# Covering a Strand-Rich Face of an NTF2-Family Protein

The target is a nuclear transport factor 2 family protein from Curtobacterium, and the binder covers one side of it that is built mostly from strands.

Target sequence: MTLTMAPDSKVATLTQSAVHGWVERYLLAWRSNERAHIRALFAAEAEYHDGFHDAHWVGRERIVAGWLGRRDWQQGGWTFTWDVLSVSDTYAVIAGVANYRQHGSFGNIWTVHFDRSGRCHRLHIVSEPVSAHPRSES

Three stretches of that surface matter here. One runs through T81, W82, D83, L85 and S86. A second holds V93, A95, G96 and V97, with G107, N108 and I109 close by. The third is V126, E128 and P129, leading into the loop residue V130. Most of this is greasy or plain backbone, but two acidic residues, D83 and E128, give it negative charge.

The binder is an 81-residue miniprotein with three helices.

Starting binder sequence: MSKEEKLVKVVFRAVDELYKKFPGVDFSKMSREEVYKLVEKFAEENPELFEGINPEEFDDPEELERLGIRFFSFLVKGRKQ

Predicted complex (target, then binder):
């Protein structure tokens, strides 16, 4: 056996509680839109991918800028309900439904990869509208 | 369309079909376990609803099935709040 001494705490071994905490901090950042809250979620060279919104950002500072550039989606109010679907050693899968007053409802699957410090180094979000009608300008 | 987008769309359609089969049921009053078992049986009985998903596109097809059923159950119970 190669000695694989990670000096790391329990944070390097991902738990349900750690994932819940991270998602709650994500929601705090989503509500506040404070740069410090957003920055605290991500590793310096993290990647953020959400194809529905054409969001493909590399680097924490680009993530902060892109996040803030989409604040207008929050107008009128929103809610997010969610649950942790699975927790692996270094990543978690989250289910959610985002309800935007001005944009409708979206089913979400998040795959969140964590570094040893408990920050996200890669986030992949799949968002799909749940409306019976095709998405269009109306 | 990515494989994950297809999964989400397929599962959302399946939720609508489940609601049609059980009109008037208040899933918020059922336990998470009861909803999970009902959803699992519904999926077993209606495999055609999931034909749009190609398991070979996913790293672990058996894990996909479990994640899919958990997501389905989450949506069935959560949409009623």
């Amino acid at each position: 056996m190669t000695l694989t001494m990670a000096p790391d705490s329990k944070v390097a071994t991902l738990t349900q509680s750690a994932v819940h905490g991270w998602v709650e901090r994500y929601l705090l950042a989503w509500r506040s839109n404070e740069r410090a809250h957003i920055r605290a979620l991500f590793a310096a060279e993290a990647e953020y991918h959400d194809g529905f919104h054409d969001a493909h950002w590399v680097g924490r500072e680009r993530i902060v800028a892109g996040w803030l550039g989409r604040r207008d989606w929050q107008q009128g109010g929103w809610t997010f309900t969610w649950d942790v679907l699975s927790v692996s050693d270094t990543y978690a899968v989250i289910a959610g439904v985002a309800n935007y007053r001005q944009h409708g409802s979206f089913g979400n699957i998040w795959t969140v990869h964590f570094d040893r410090s408990g920050r996200c180094h890669r986030l992949h979000i799949v968002s799909e509208p749940v409306s019976a009608h095709p998405r269009s300008e109306s | 369309m990515s494989k994950e987008e297809k999964l989400v769309k397929v599962v959302f359609r399946a939720v609508d079909e489940l609601y049609k089969k059980f009109p008037g049921v208040d899933f918020s009053k059922m336990s998470r376990e009861e909803v999970y078992k009902l959803v699992e049986k519904f999926a077993e009985e209606n495999p055609e609803l999931f034909e749009g998903i190609n398991p070979e596109e996913f790293d672990d097809p058996e894990e996909l099935e479990r994640l899919g059923i958990r997501f389905f159950s989450f949506l069935v119970k959560g949409r009623k709040q």

In the starting model, helix 1 lay along the target's V126 and E128, helix 2 reached D83 through the binder's R32, and helix 3 covered the middle with L67, R70, F71 and F74.

Structures and outcomes alike are computed: models of each interface were generated and scored, and nothing was measured. Each mutant below was built on the template, meaning the best design up to that point.

## 1. E4G and K9R

The first mutant carried two replacements on helix 1, E4G and K9R. It was strongly favored by the calculation and became the new template. In the starting design, the binder's E4 rested against the target's V126, while K9 lay against E128. Glycine has no side chain to speak of, so G4 kept only a slight contact with V126. R9 formed a salt bridge with E128, and nearby L7 gained contact with I109. Pairing a positive side chain with the acidic E128 probably helped, though the two replacements were not separated.

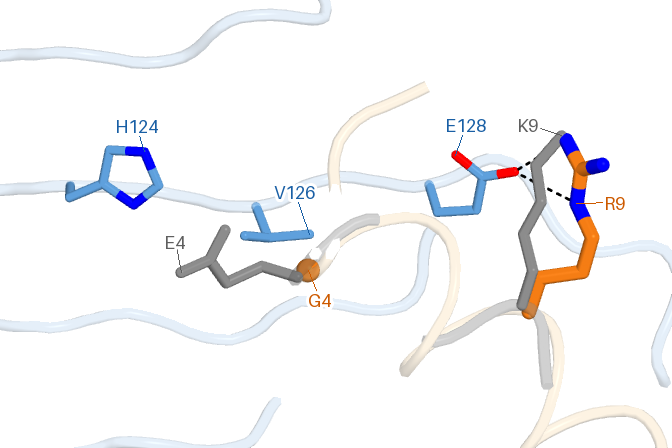
E4G and K9R near target residues H124, V126 and E128, with the old side chains gray, the new ones orange and the target blue. Dashes in these pictures mark polar contacts in a single prediction; the text counts only contacts that most of the models share.

## 2. E5R, R70V, F74M and R79I

This mutant changed helix 1 at E5R, helix 3 at R70V and F74M, and the loop after it at R79I. It was strongly disfavored by the calculation, and the template stayed. There, E5 sat near the target's E128, an unfavorable pairing of like charges. The side chain of R70 hydrogen-bonded to the backbone of L85, F74 covered T81, W82, D83, A95 and G96, and R79 hydrogen-bonded to the backbone of A132. The model could not place the mutant with confidence. Losing polar and aromatic contacts together may be why, but four simultaneous changes hide the cause.

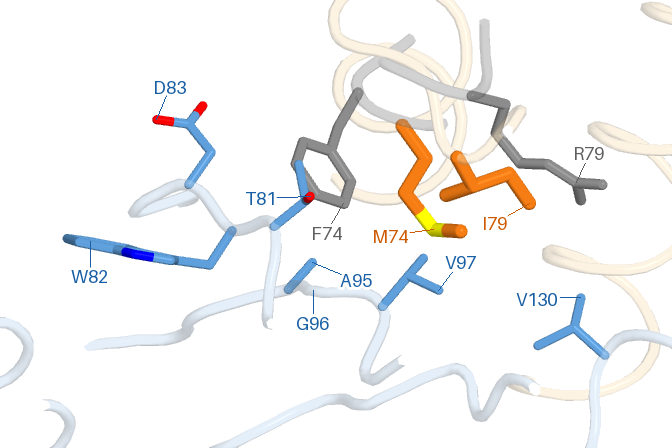
F74M and R79I near target residues T81, W82, D83, A95, G96, V97 and V130.

## 3. R70L and R79T

The next mutant paired R70L on helix 3 with R79T in the loop. The calculation strongly disfavored it, so the template was kept. Both arginines had hydrogen-bonded to target backbone, R70 at L85 and R79 at A132, and each also lay against the residue it bonded. No reliable placement emerged for the mutant. Leucine cannot make a side-chain hydrogen bond, which may have mattered, but this pair alone cannot say which replacement did the harm.

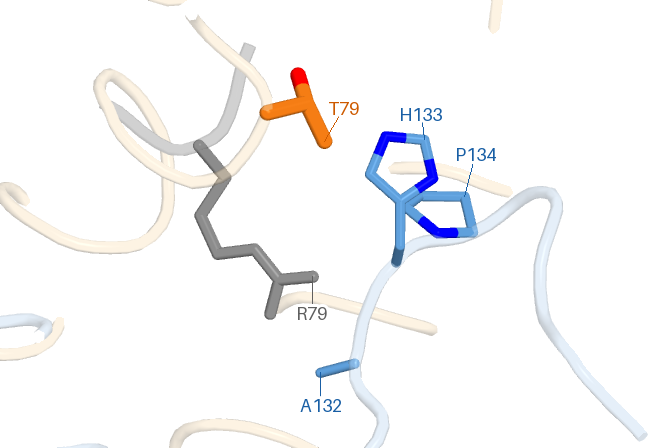
R79T near target residues A132, H133 and P134, with the mutant laid onto the earlier design's pose.

## 4. D16A and R70W

Here D16A on helix 1 was combined with R70W on helix 3. This, too, was strongly disfavored by the calculation, and the template did not change. D16 had made only slight contact with the target's A132, H133 and P134, whereas R70 held the backbone of L85. The model gave no dependable position for either new side chain. Tryptophan is large but lacks arginine's positive charge, so it may be a poor substitute. The contribution of D16A remains unknown.

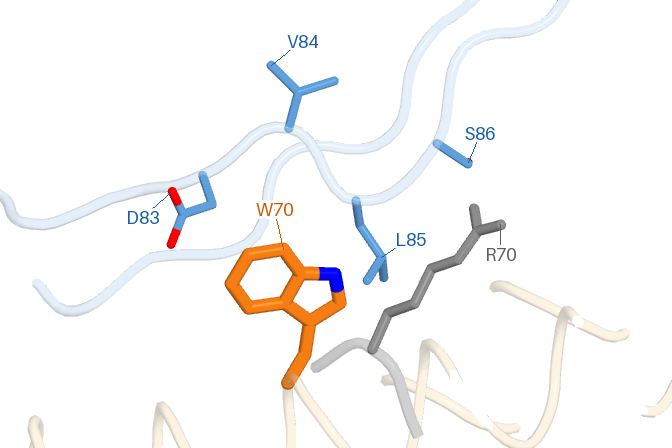
R70W near target residues D83, V84, L85 and S86.

## 5. F71L

A single replacement, F71L, was made on helix 3. It was strongly disfavored by the calculation, leaving the template in place. F71 had lain against the target's A95 and I109, in the greasy middle of the interface. Leucine is also greasy, yet the mutant had no trustworthy pose. Since nothing else changed, the loss traces to this position; the likely reason is that leucine is smaller and lacks the flat aromatic ring.

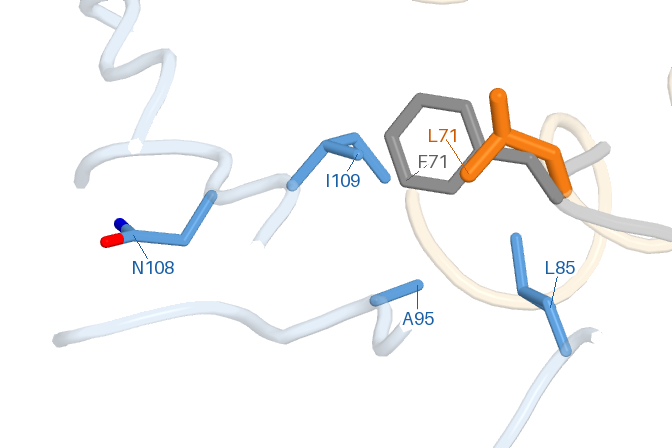
F71L near target residues L85, A95, N108 and I109.

## 6. G4Y and R70V

This mutant placed tyrosine on helix 1 with G4Y and valine on helix 3 with R70V. The pair was strongly disfavored by the calculation, and the template carried on. G4 had made only a glancing contact with the target's V126, while R70 hydrogen-bonded to the backbone of L85 and rested against that residue. The mutant's binding position was uncertain. Valine cannot replace the hydrogen bond, a plausible part of the loss, but whether the bulky tyrosine also hurt cannot be told.

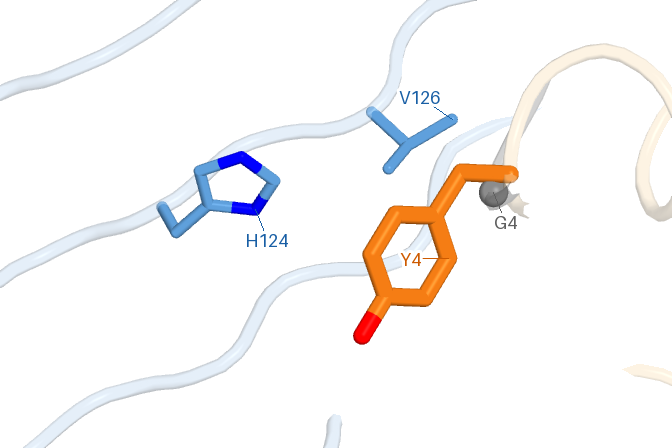
G4Y near target residues H124 and V126, with the mutant laid onto the earlier design's pose.

## 7. E63T

Only E63T, on helix 3, was changed. It was strongly disfavored by the calculation, and the template remained as it was. E63 had touched the target's S86 only lightly, and after the change the model no longer settled on a believable pose. Threonine is shorter and uncharged, but losing so slight a contact does not explain so large an effect.

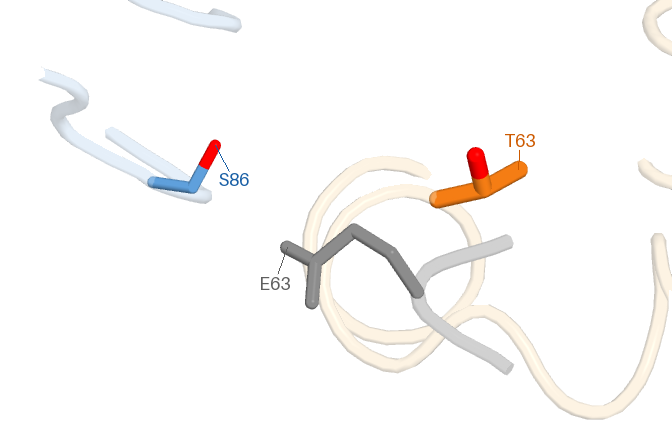
E63T near target residue S86, with the mutant laid onto the earlier design's pose.

## 8. M1F, R9T, Y19R and R70F

Four replacements came together: M1F at the start of the chain, R9T and Y19R on helix 1, and R70F on helix 3. The calculation strongly disfavored the set, and the template held. M1 had brushed the target's E128 and Y19 had no steady contact, but R9 formed a salt bridge with E128 and R70 bonded to the backbone of L85. No confident placement was found. Threonine and phenylalanine carry no charge, so both arginines' roles were probably lost, though their shares cannot be divided.

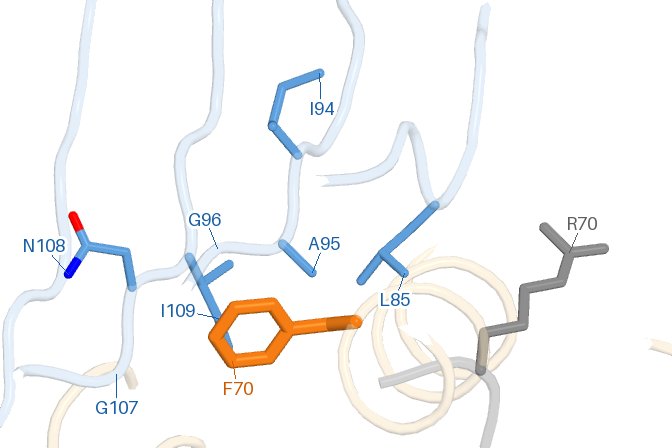
R70F near target residues L85, I94, A95, G96, G107, N108 and I109, with the mutant laid onto the earlier design's pose.

## 9. F12I and R32K

This mutant joined F12I on helix 1 to R32K on helix 2. It was favored by the calculation and became the new template. F12 had lain against the target's G107 and V130; I12 met E128 and V130 instead. K32 kept the salt bridge to D83, as expected when one positive side chain replaces another. Elsewhere, V8 gained V126 but lost G107, L7 lost I109, and F74 lost T81. With contacts both gained and lost, it is not clear which replacement helped.

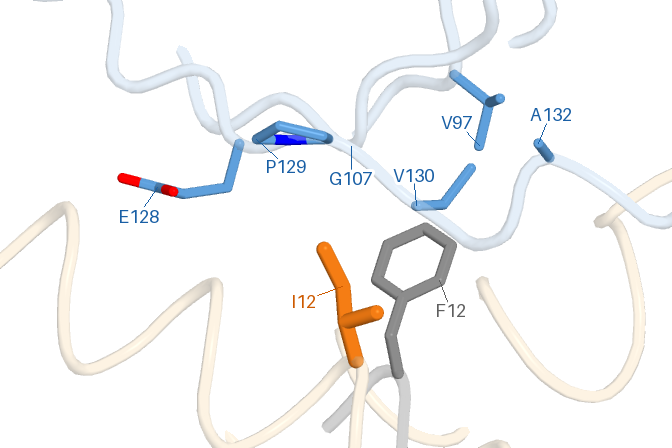
F12I near target residues V97, G107, E128, P129, V130 and A132.

## 10. R70L

R70L returned, this time alone. It was strongly disfavored by the calculation, so the template stood. R70's hydrogen bond to the backbone of the target's L85 was the contact at stake, and the mutant had no secure pose. This isolates the position: leucine here is enough to cause a large predicted loss. The simplest inference is that a greasy side chain cannot supply the hydrogen bond.

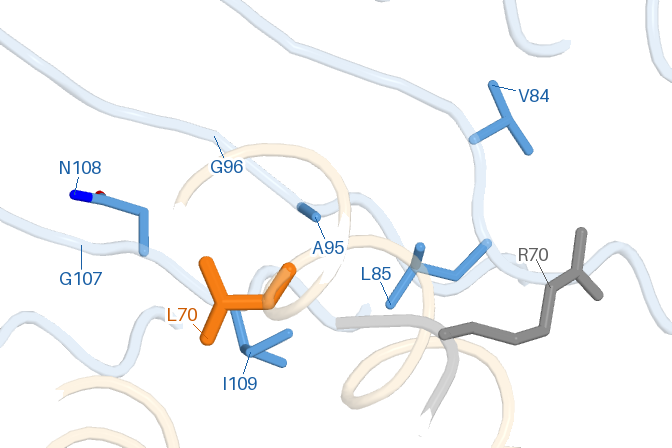
R70L near target residues V84, L85, A95, G96, G107, N108 and I109, with the mutant laid onto the earlier design's pose.

## 11. E5K and K32L

Helix 1 received E5K and helix 2 received K32L. Together they were strongly disfavored by the calculation, and the template was retained. E5 had rested on the target's V126 with its like charge near E128, and K32 had formed the salt bridge to D83. In the mutant neither position kept a steady contact. The whole pose shifted, and R9 lost E128 while L67 lost L85. Uncharged leucine cannot pair with D83, a likely contributor, but E5K may have added to the loss.

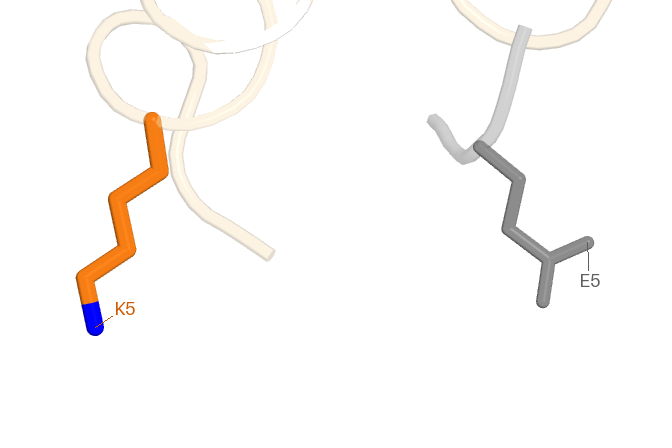
E5K, with the old binder laid onto the new pose and no target residue close enough to be drawn.

## 12. R13D

A single replacement, R13D, reversed the charge at one position on helix 1. It was favored by the calculation and set the new template. Neither R13 nor D13 had a steady contact with the target. The one clear gain was at R9, whose side chain now hydrogen-bonded to the backbone of P129 as well as pairing with E128. That may have helped, but how a change at position 13 brought it about is not clear from the contacts.

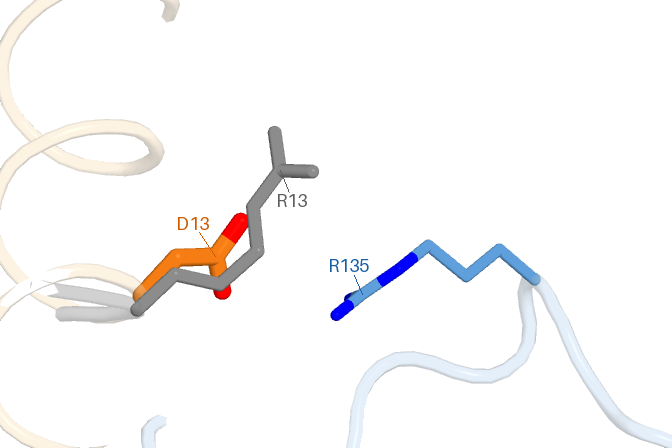
R13D near target residue R135.

## 13. G4E, V11I, E65Y and G78A

This mutant combined G4E and V11I on helix 1 with E65Y and G78A on helix 3. The set was favored by the calculation and became the template. G4E restored the original glutamate, which, like glycine, touched the target's V126 only lightly. Positions 11 and 65 had no steady contact before or after. A78 newly met V97, and F71 gained L85. Alanine's small greasy side chain suits V97, but the credit cannot be assigned to any one replacement.

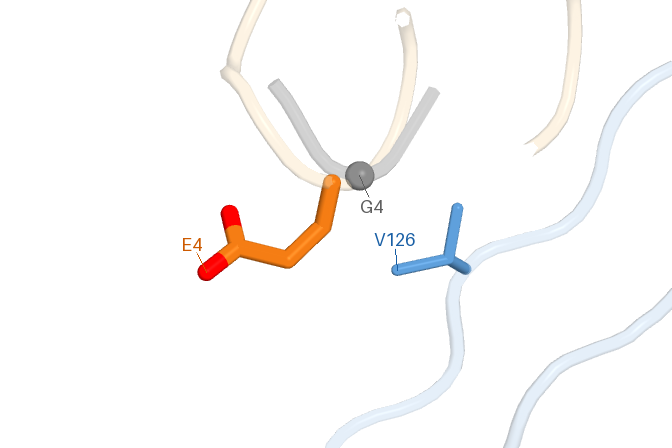
G4E near target residue V126.

## 14. E5Y, R9M, L67I and R70I

E5Y and R9M on helix 1 were tried with L67I and R70I on helix 3. The calculation strongly disfavored them, and the template was unchanged. Y5 did gain contacts, hydrogen-bonding to the backbone of the target's G51 and F52 and lying against V126 and E128. M9, however, lost both the salt bridge to E128 and the bond at P129. I67 kept only light contacts, and I70 touched L85 without the hydrogen bond. The lost polar contacts probably outweighed the new ones.

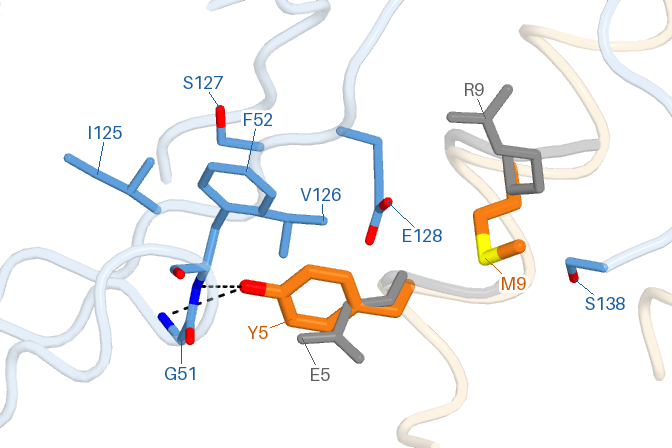
E5Y and R9M near target residues G51, F52, I125, V126, S127, E128 and S138.

## 15. E5L and D16K

Two helix 1 replacements, E5L and D16K, made up this mutant. It was strongly disfavored by the calculation, so the template persisted. L5 still rested on the target's V126 and no longer placed a negative charge near E128, while position 16 had no steady contact either way. Even so, the pose shifted: V8 lost E128, and R9 lost its bond to the backbone of P129. Those losses fit the result, but the contacts do not show which replacement caused them.

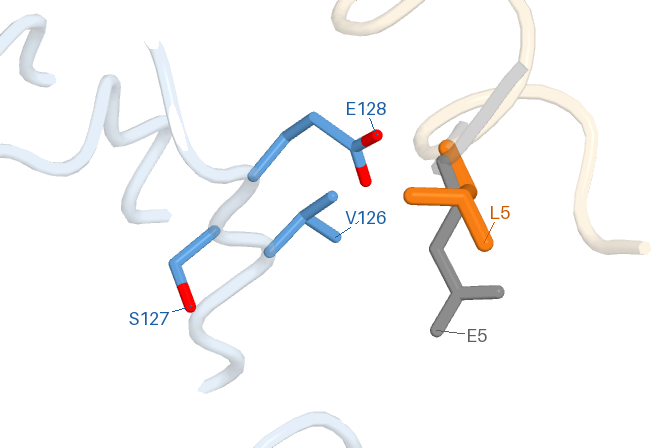
E5L near target residues V126, S127 and E128.

## 16. D59E

This mutant carried D59E alone, in a loop. It was neither favored nor disfavored by the calculation, and the template stayed. Position 59 had no steady contact with the target before or after. Glutamate keeps the same negative charge on a slightly longer side chain, so a neutral result is unsurprising.

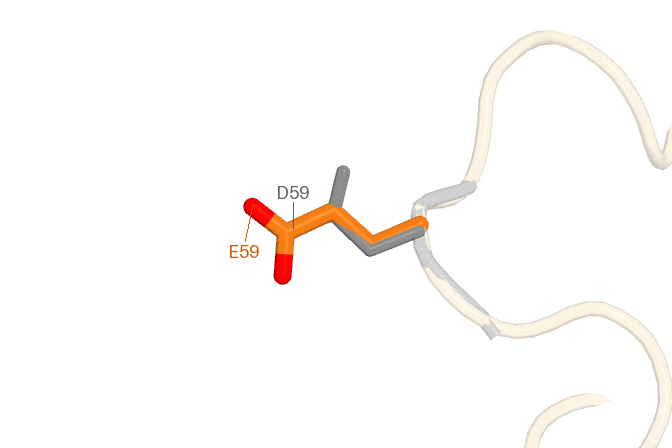
D59E, with no target residue close enough to be drawn.

The overall best was therefore the mutant from the thirteenth trial, strongly favored over the starting design by the calculation. It differs from the start by K9R, V11I, F12I, R13D, R32K, E65Y and G78A.

Final binder sequence: MSKEEKLVRVIIDAVDELYKKFPGVDFSKMSKEEVYKLVEKFAEENPELFEGINPEEFDDPEELYRLGIRFFSFLVKARKQ

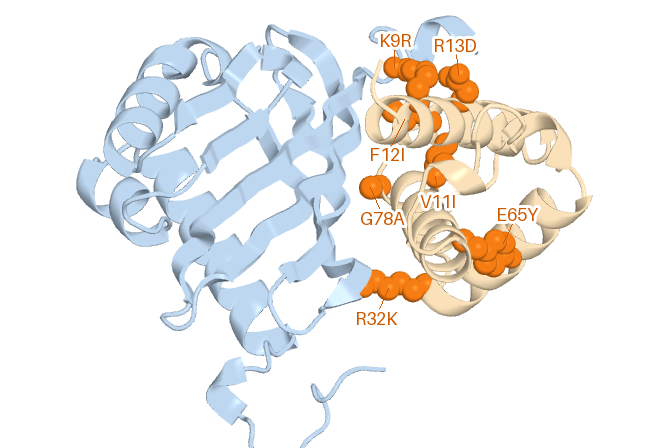
The whole final complex, with the target pale blue, the binder pale orange and the side chains that differ from the start shown as orange spheres.

## What this target wants from a binder

The clearest lesson is on helix 3. The predictions favor arginine at position 70, where its side chain bonds to the backbone of the target's L85. Valine, leucine, tryptophan, phenylalanine and isoleucine all appeared in strongly disfavored mutants, and leucine failed on its own. At position 71 they favor phenylalanine against L85, A95, N108 and I109; leucine alone was not enough. F74 covers a broad patch from T81 to V97, and its aromatic ring looks worth keeping, although methionine was tried only among other changes.

The target's two acids call for positive partners. Arginine at position 9 pairs with E128, and lysine or arginine at position 32 pairs with D83. Uncharged replacements at both sites came only in disfavored combinations, so their separate costs are unknown. Around these pairs, small or medium greasy side chains fit well: V8 against I109 and V126, I12 against V130, L67 against L85, and A78 against V97.

Some positions resist a tidy explanation. E5 sits near E128 with the same charge, yet arginine, lysine, tyrosine and leucine there all appeared in disfavored mutants, always with other changes. By the calculation E63T was costly and R13D helpful, though neither site made a strong contact. Position 4 accepted both glycine and glutamate within favored mutants.

What the predictions advise against is trading R70 for a greasy side chain, shrinking F71, or giving up the charges facing D83 and E128. They also caution that a new contact, such as the one tyrosine made at position 5, need not make up for polar contacts lost elsewhere.